The target is an HPt domain-containing protein from Niabella: MLATMTEPVLHNAETPYNSLDYLKDLLGNDANAVNDILNEIKVQWQEDRLHLGQAVAATDLEEVKRLLHRIKSTFSPLGPGHVLYLGVVTNGESFLEKRGSLSGDQDYWQKFMEDTEQMVGALPKEAH

The starting antibody Fv, numbered sequentially along each chain: VH: EVQLQQSGPELVKPGASVKMSCKASGYTFTNVYIHWVKQKPGQGLEWIGFIDPEDGGTKYNEKFKGKATLTSDKSSSTAYMELSSLTSKDSAVYYCARQLKGFSGLHYWGQGTTLTVSS VL: DVLMTQTPLSLPVSLGDQASISCRSSQSLQYGDYKADLEWYLQKPGQSPKLLIYKVSNRLSGVPDRFSGSGSGTDFTLKISRVEAEDLGVYYCFQSLQGTLTFGGGTKLEIK

In silico complex, binder last:
Amino acid sequence: MLATMTEPVLHNAETPYNSLDYLKDLLGNDANAVNDILNEIKVQWQEDRLHLGQAVAATDLEEVKRLLHRIKSTFSPLGPGHVLYLGVVTNGESFLEKRGSLSGDQDYWQKFMEDTEQMVGALPKEAH
Amino acid sequence: EVQLQQSGPELVKPGASVKMSCKASGYTFTNVYIHWVKQKPGQGLEWIGFIDPEDGGTKYNEKFKGKATLTSDKSSSTAYMELSSLTSKDSAVYYCARQLKGFSGLHYWGQGTTLTVSS
Amino acid sequence: DVLMTQTPLSLPVSLGDQASISCRSSQSLQYGDYKADLEWYLQKPGQSPKLLIYKVSNRLSGVPDRFSGSGSGTDFTLKISRVEAEDLGVYYCFQSLQGTLTFGGGTKLEIK
């Protein structure tokens, strides 16, 4: 990945994280604001998962590409090193680019969606 | 705490230009868009445009192309709007507001900058 | 450009009344089964606007449950079940899905 100045410094030796530190910094450590954005992420992911499942079942390659980009944006407030964001980049977008099609990959995409759902469900509430 | 602090009121003559600022505190200019909104006295809100401070990319309401210019400075966490060729129609309060990328809401707003263009 | 039309422009109420504010767009804000990126803002006198509701019906924290949003396509509604003094001000709908982002013209909620 060649970063613009909009990308964090995490280029070569990224250490994936599942913490909310990036999101907390974006929101000035306001626990209510952090929890509001976590709820927005969860709401948007529920819509995205439904539509991704439909696009995969319909073998609609262009729609899957569009949805993966959208899902990346859904997780972007967690930061580009966050496991959810990196999962979309690596297991979603990069995988699809190498495959060039959806043929034979139904089980792969089902697991991708299930793994992502599990990670979204594990997002902590900000206590204070 | 995220706060957007806008520059003070401006009183200018027709034909001049003005540049106002919107300084963010409590965070860096990452993963956000900074929007600008016009409100004429006693009237509604009108979207001007936004800037992505990460790469300087902008999008404008067509009505404000050629009138408004949006810039930013990451090192100072400050967004700017310049209004050119001012007329009395430009007299308004101008707000900046912050959007997190990926989400449409304008969650944080500046206090507004009052511009008065007197003939 | 998408035109957002709010009605009424002024809504006088007594405290405790229900209030209903309509927002209509000149084009559908719907894409498939997605909820529209249709938002409601409140601007109290002398203050900046504040976001209340996103994606038609989702309240931010601190927004009382007497506020509810609904609608789809071109027709959207904000309801306040029991108006309190802190609810007074000007309400704006806002669309962000179409090219030019637009606010509605505003609805002033005020005491009779």
């Amino acid at each position: 990945m060649l970063a613009t100045m909009t990308e964090p410094v995490l280029h070569n030796a990224e250490t994936p994280y599942n913490s909310l530190d990036y999101l907390k910094d974006l929101l000035g450590n306001d626990a209510n604001a952090v929890n509001d954005i976590l709820n927005e992420i969860k709401v948007q992911w529920q819509e995205d998962r439904l539509h991704l499942g439909q696009a995969v079942a319909a073998t609609d390659l262009e729609e899957v590409k569009r949805l993966l980009h959208r899902i990346k944006s859904t997780f972007s407030p967690l930061g580009p090193g966050h496991v959810l964001y990196l999962g979309v980049v690596t297991n979603g977008e990069s995988f699809l680019e190498k495959r060039g099609s959806l043929s034979g990959d139904q089980d792969y995409w089902q697991k991708f969606m299930e793994d992502t759902e599990q990670m979204v469900g594990a997002l902590p509430k900000e206590a204070h | 705490e995220v706060q957007l602090q806008q520059s003070g009121p401006e009183l200018v003559k027709p034909g001049a230009s003005v540049k106002m600022s919107c300084k963010a505190s409590g965070y860096t200019f990452t993963n956000v868009y900074i929007h600008w909104v016009k409100q004429k006295p006693g009237q509604g809100l009108e979207w001007i445009g936004f800037i992505d401070p990460e790469d300087g990319g902008t999008k404008y309401n067509e009505k404000f192309k050629g009138k408004a210019t949006l810039t930013s400075d990451k090192s100072s966490s400050t967004a700017y709007m310049e209004l050119s060729s001012l007329t009395s129609k430009d007299s308004a309060v101008y707000y900046c507001a912050r959007q997190l990328k990926g989400f449409s809401g304008l969650h944080y707003w500046g206090q507004g900058t009052t511009l008065t263009v007197s003939s | 450009d998408v035109l957002m039309t709010q009605t009424p422009l002024s809504l006088p109420v007594s405290l405790g009344d229900q209030a209903s504010i309509s927002c209509r767009s000149s084009q559908s804000l719907q894409y498939g089964d997605y909820k529209a990126d249709l938002e409601w803002y409140l601007q109290k006198p002398g203050q900046s606007p504040k976001l209340l509701i996103y994606k038609v019906s989702n309240r931010l924290s601190g927004v009382p449950d007497r506020f509810s949003g609904s609608g789809s396509g071109t027709d959207f509604t904000l309801k306040i079940s029991r108006v309190e003094a802190e609810d007074l001000g000007v309400y704006y709908c806002f669309q962000s899905l179409q090219g030019t982002l637009t606010f509605g013209g505003g609805t002033k909620l005020e005491i009779k």

Every structure and binding outcome here comes from computation rather than experiment.

## Heavy and light chains as they start, with light-chain Y54R

Light-chain Y54, a framework residue, rests against target E40. What does the replacement Y54R do beside that acid? Computed binding stays level, so the starting design remains the template, the running best on which each new design is built. The arginine forms a salt bridge with E40, but at an exposed site the cost of shedding water may cancel the gain.

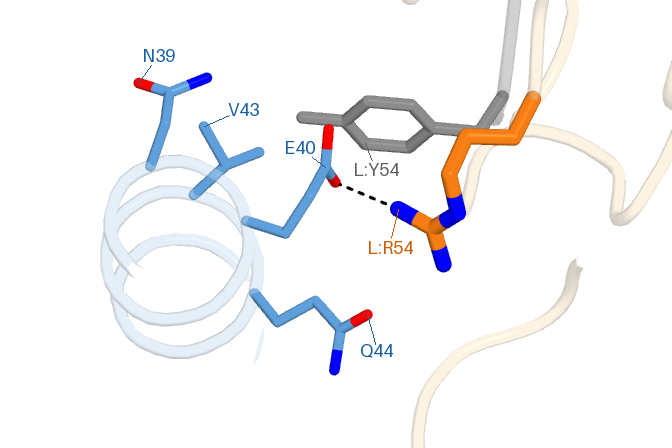
Light-chain Y54R, with the old side chain gray, the new one orange, and target N39, E40, V43 and Q44 blue. Dashes in these pictures mark polar contacts in a single prediction; only those that persist from model to model count as bonds in the text.

## Light-chain S61T

In CDR-L2, light-chain S61 hydrogen-bonds to target D36 through both backbone and side chain. Does the extra methyl of S61T matter? The design performs about like the template in silico and is set aside. Threonine preserves those bonds and reaches target N32, an addition that apparently counts for little.

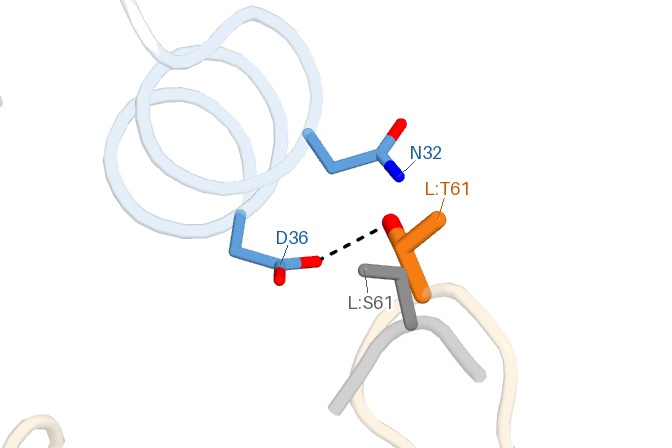
Light-chain S61T beside target N32 and D36.

## Heavy-chain E54P

Heavy-chain E54, in CDR-H2, has no lasting contact with the target. What happens when E54P removes its charge and constrains the backbone? Predicted binding hardly moves, and the template stands. Proline makes no steady contact either, which suggests that this position contributes little.

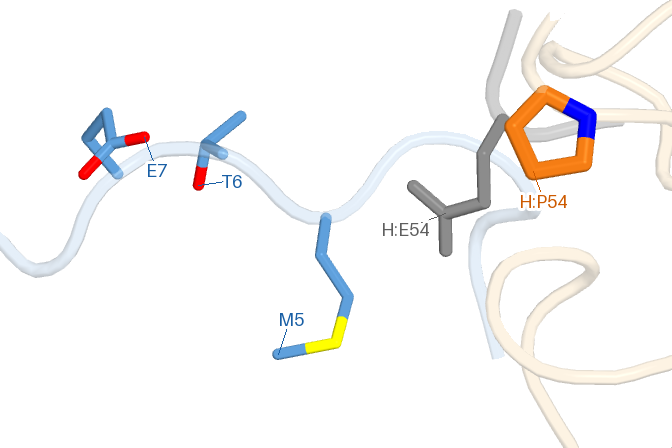
Heavy-chain E54P with target M5, T6 and E7.

## Light-chain Y34V

Light-chain Y34, in CDR-L1, lies against target E47, H51 and R70. Can the small, branched side chain of Y34V do the same job? Computed binding goes down sharply, and tyrosine stays. The antibody can no longer be placed reliably on the target, so the reason is an inference: valine probably lacks the reach and breadth to span these helix residues.

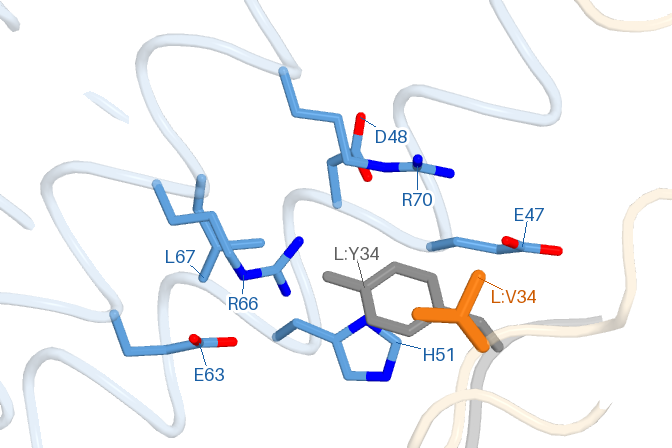
Light-chain Y34V among target residues including E47, H51 and R70.

## Heavy-chain G102L

The backbone of heavy-chain G102, in CDR-H3, hydrogen-bonds to target Q44. What comes of adding a side chain with G102L? The replacement is predicted to destabilize the complex severely and is dropped. No trustworthy arrangement of the partners emerges. There may be no room for leucine, or the loop may need a backbone shape that glycine adopts most easily.

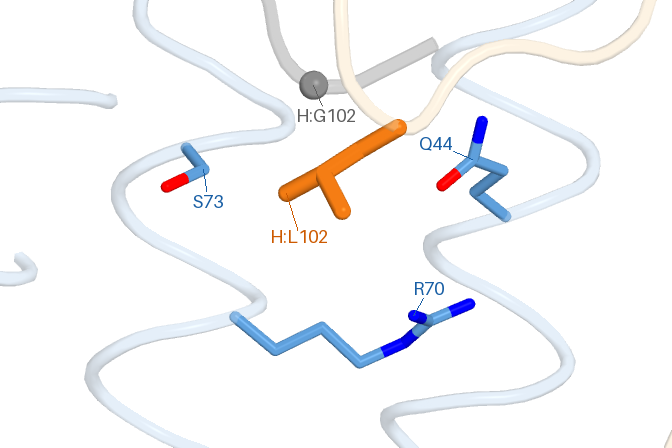
Heavy-chain G102L with target Q44, R70 and S73.

## Heavy-chain L100I

Heavy-chain L100, also in CDR-H3, sits on a hydrophobic patch formed by target L26, L27 and I37. Can L100I, which merely moves a branch, make a difference? This design outperforms the template in silico and takes its place. Isoleucine touches L26, L27 and now target P77 in place of I37, while heavy-chain Y108 gains contact with L27. Since size is unchanged, a better fit of shape is the likely reason.

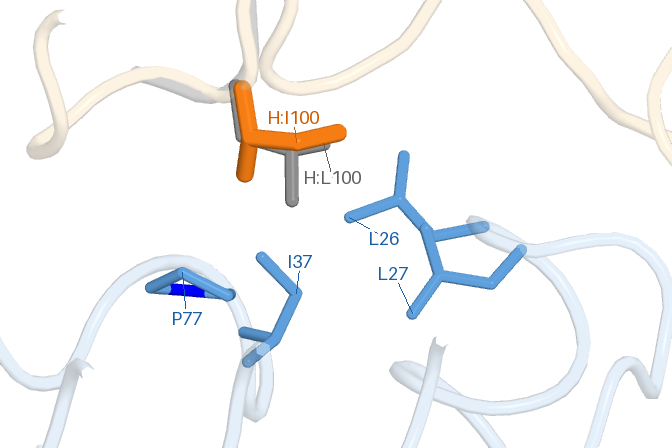
Heavy-chain L100I with target L26, L27, I37 and P77.

## Heavy-chain H107F

Further along CDR-H3, heavy-chain H107 touches target I37 and hydrogen-bonds to target E40. How does the nonpolar ring of H107F fare? It is predicted to weaken binding, so histidine remains. Phenylalanine meets target A33 instead, heavy-chain F103 trades target I41 and Q44 for I37, and heavy-chain E1 loses its backbone bond to target G28. Depriving E40 of a polar partner plausibly contributes to the decline.

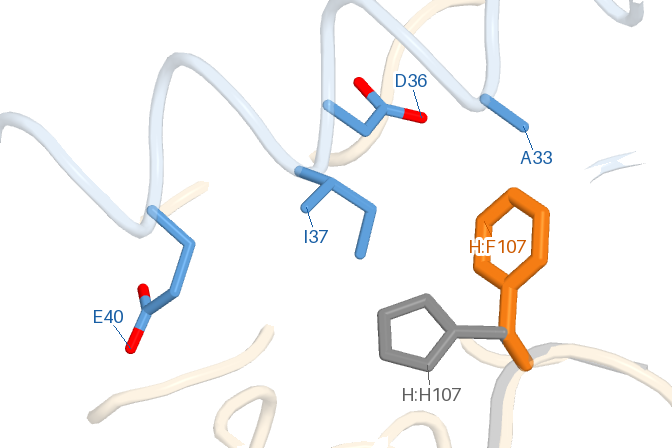
Heavy-chain H107F with target A33, D36, I37 and E40.

## Light-chain Y31N

Light-chain Y31, another CDR-L1 tyrosine, leans on target R66. What follows when Y31N exchanges the ring for a short amide? Computed binding is essentially unchanged, and so the template stays. Asparagine has no steady partner on the target, suggesting that the contact with R66 is dispensable.

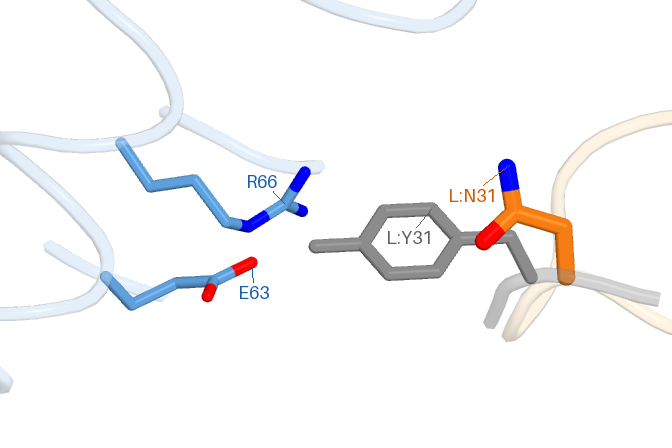
Light-chain Y31N with target E63 and R66.

## Light-chain Y34H

In the current template, light-chain Y34 touches target E47, H51 and R70, and also hydrogen-bonds to R70. Does Y34H, which supplies a polar aromatic ring, serve as well? The design is expected to be a much weaker binder and is discarded. Its position on the target is too uncertain to read contacts from. Histidine is shorter, and perhaps cannot cover this surface while reaching the same bonding partner.

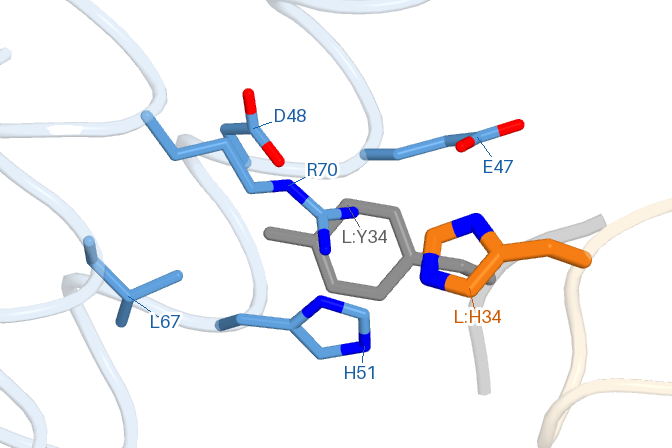
Light-chain Y34H with target E47, D48, H51, L67 and R70.

## Heavy-chain I100V with light-chain Y34N and S61D

Heavy-chain I100 touches target L26, L27 and P77, light-chain Y34 spans target E47, H51 and R70, and light-chain S61 bonds to target D36. What do I100V, Y34N and S61D do together? They underperform the template by a wide margin in silico, and none is kept.

The complex cannot be modelled with confidence. Losing the tyrosine is a natural suspect, given the other replacements there, but valine also offers less hydrophobic surface and aspartate could repel D36. This design cannot separate those effects.

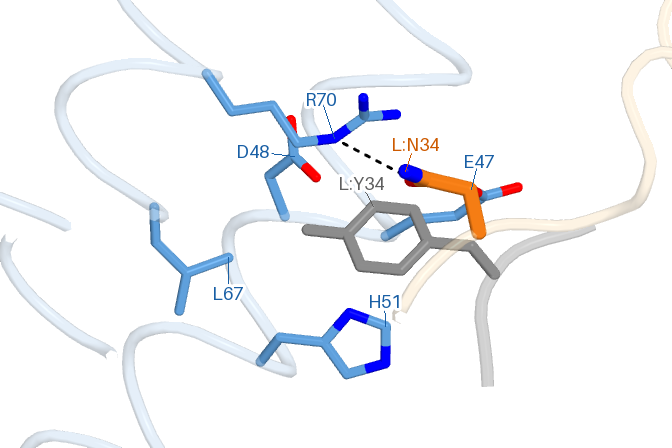
Light-chain Y34N with target E47, D48, H51, L67 and R70.

## Heavy-chain K101R, H107I and Y108L

In the heavy chain's CDR-H3, K101 grazes target S73, S76 and P77, H107 engages target I37 and E40, and Y108 touches target L27. Where does combining K101R, H107I and Y108L lead? Computed binding goes down steeply, leaving the template as it is.

The arginine's backbone bonds to S76, but the new isoleucine only brushes L27 and the new leucine has no steady contact. Heavy-chain F103 and E1 change contacts as they do with H107F. That resemblance points to position 107, though the blame may be shared.

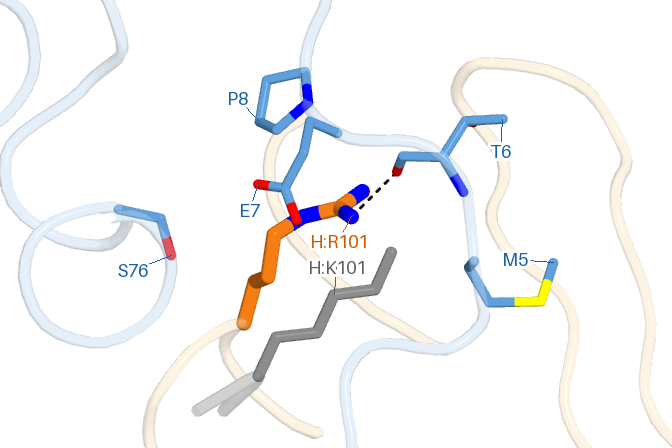
Heavy-chain K101R with target M5, T6, E7, P8 and S76.

## Light-chain L60V

Light-chain L60, in CDR-L2, rests against target D36. How much does trimming one carbon with L60V matter? It is predicted to weaken binding greatly, and leucine is retained. Valine only skims D36, heavy-chain H107 loses target I37 and E40, and light-chain K35 loses its backbone bond to target E47. Such scattered losses suggest that leucine helps set how the whole antibody sits.

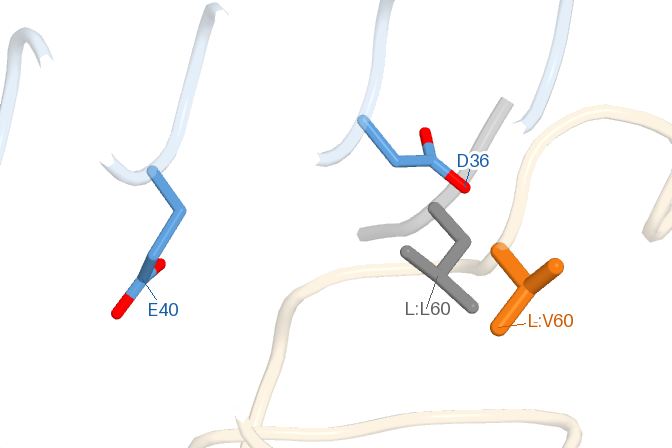
Light-chain L60V beside target D36 and E40.

## Heavy-chain F103M

Heavy-chain F103, in CDR-H3, nestles among target E40, I41, Q44, T74 and P77. What if F103M swaps the rigid ring for a flexible chain? Computed binding goes up, and this design becomes the template.

Methionine gives up Q44, keeps the other neighbours and adds target I37. Heavy-chain I100 also reaches I37, and the backbone of heavy-chain S104 bonds to E40, although heavy-chain E1 loses its bond to target G28. A pliable hydrophobic side chain may let the loop settle more closely between the helices.

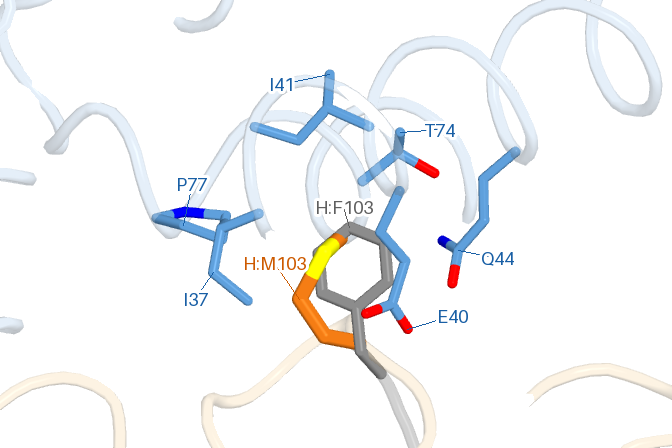
Heavy-chain F103M among target I37, E40, I41, Q44, T74 and P77.

## Heavy-chain I100G

Heavy-chain I100 now contacts target L26, I37 and P77. What does I100G, with its freer backbone and no side chain, bring? The prediction is a greatly destabilized complex, so isoleucine stays. No dependable binding geometry is found. Glycine presumably leaves the hydrophobic patch uncovered and may loosen CDR-H3.

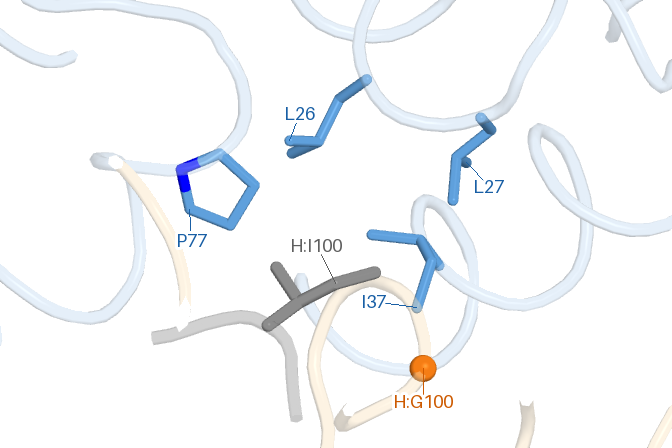
Heavy-chain I100G laid onto the earlier design's pose, with target L26, L27, I37 and P77.

## Light-chain N58H

Light-chain N58, in CDR-L2, only just reaches target V43. Does the larger side chain of N58H change matters? The design is expected to bind about as well as the template and is not carried forward. Histidine does make fuller contact with V43, but this seems to add little.

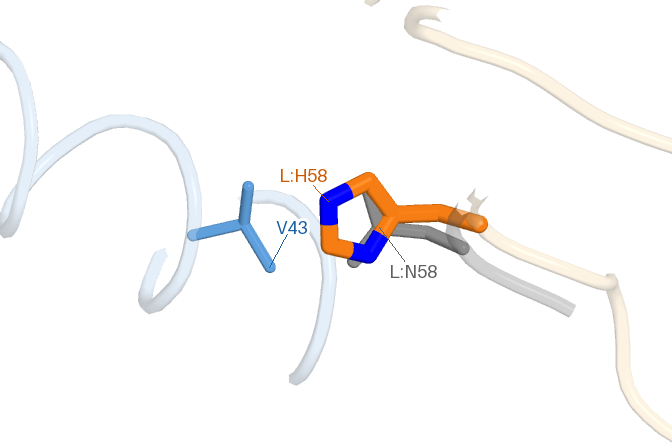
Light-chain N58H beside target V43.

## Heavy-chain H107R with light-chain A36P and S61I

Heavy-chain H107 touches target I37 and bonds to target E40. Light-chain A36, in CDR-L1, has no steady contact, and light-chain S61 bonds to target D36. How do H107R, A36P and S61I fare together? The combination is predicted to strengthen binding, and all three enter the template.

Arginine keeps the I37 contact and forms a salt bridge with E40, which also gains a hydrogen bond from heavy-chain S104. Isoleucine loses serine's side-chain bond but retains the backbone one, and lies along target N32, N35 and D36. Proline makes no steady contact, though it might stiffen its loop. Any of these could help, and none can be credited alone.

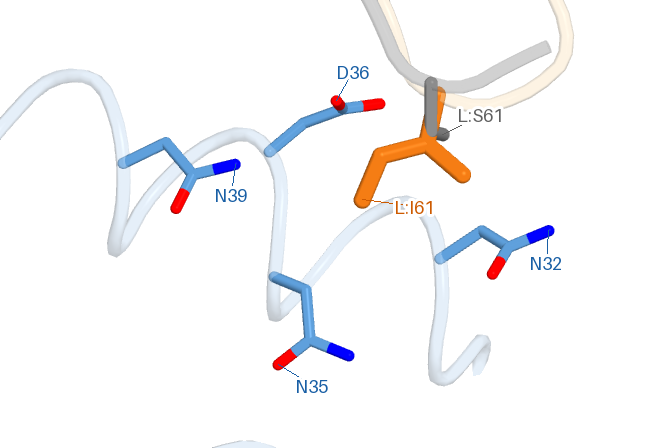
Light-chain S61I with target N32, N35, D36 and N39.

## Heavy-chain R98V

At the base of CDR-H3, heavy-chain R98 hydrogen-bonds to the backbone of target L26. What is the effect of R98V? Computed binding holds about steady, and the template keeps its arginine. Valine has no lasting target contact and light-chain K55 loses a bond to target Q44, while light-chain Y31 touches and bonds to target R66. These changes may offset each other, or the arginine's bond may simply matter little.

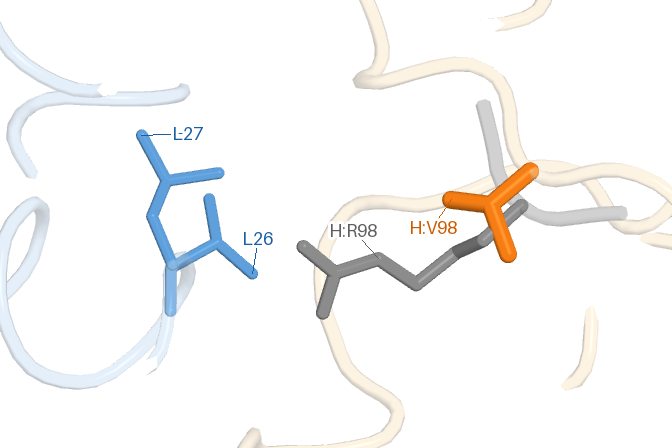
Heavy-chain R98V with target L26 and L27.

## The resulting design and its lessons

The best design carries heavy-chain L100I, F103M and H107R with light-chain A36P and S61I. It is expected to be a far stronger binder than the starting antibody, and its interface is modelled with confidence.

Its sequence: VH: EVQLQQSGPELVKPGASVKMSCKASGYTFTNVYIHWVKQKPGQGLEWIGFIDPEDGGTKYNEKFKGKATLTSDKSSSTAYMELSSLTSKDSAVYYCARQIKGMSGLRYWGQGTTLTVSS VL: DVLMTQTPLSLPVSLGDQASISCRSSQSLQYGDYKPDLEWYLQKPGQSPKLLIYKVSNRLIGVPDRFSGSGSGTDFTLKISRVEAEDLGVYYCFQSLQGTLTFGGGTKLEIK

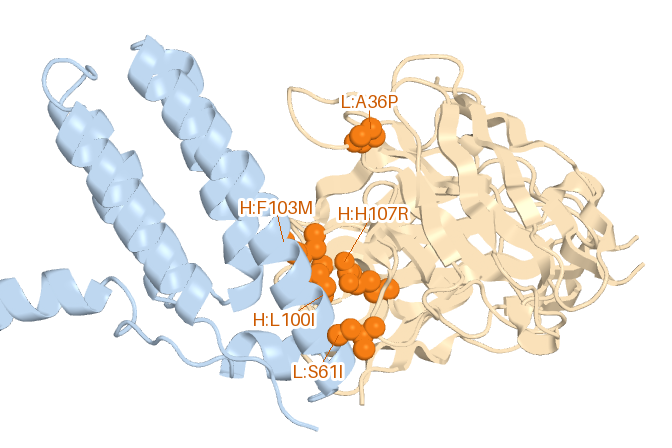
The whole final complex, with the target pale blue, the binder pale orange and the side chains that differ from the start as orange spheres.

So what does this target want from a binder? The predictions favor a CDR-H3 that fits the hydrophobic surface around target L27, I37, I41 and P77, with isoleucine at heavy-chain 100 and flexible methionine at heavy-chain 103. They favor glycine at heavy-chain 102, and a side chain at heavy-chain 107 that can bond to target E40, such as histidine or the best design's arginine.

On the light chain, they favor tyrosine at 34, against target E47 and R70, and leucine at 60, against target D36. Light-chain 61 accommodates serine, threonine or, in combination, isoleucine, each keeping the backbone bond to D36. The replacements tried at heavy-chain 54 and 98 and light-chain 31, 54 and 58 make little computed difference, even when they add a salt bridge or remove a hydrogen bond.

The changes to avoid, by these predictions, are shrinking light-chain Y34 or L60, stripping the side chain from heavy-chain 100, adding bulk at heavy-chain 102, and putting a nonpolar residue at heavy-chain 107.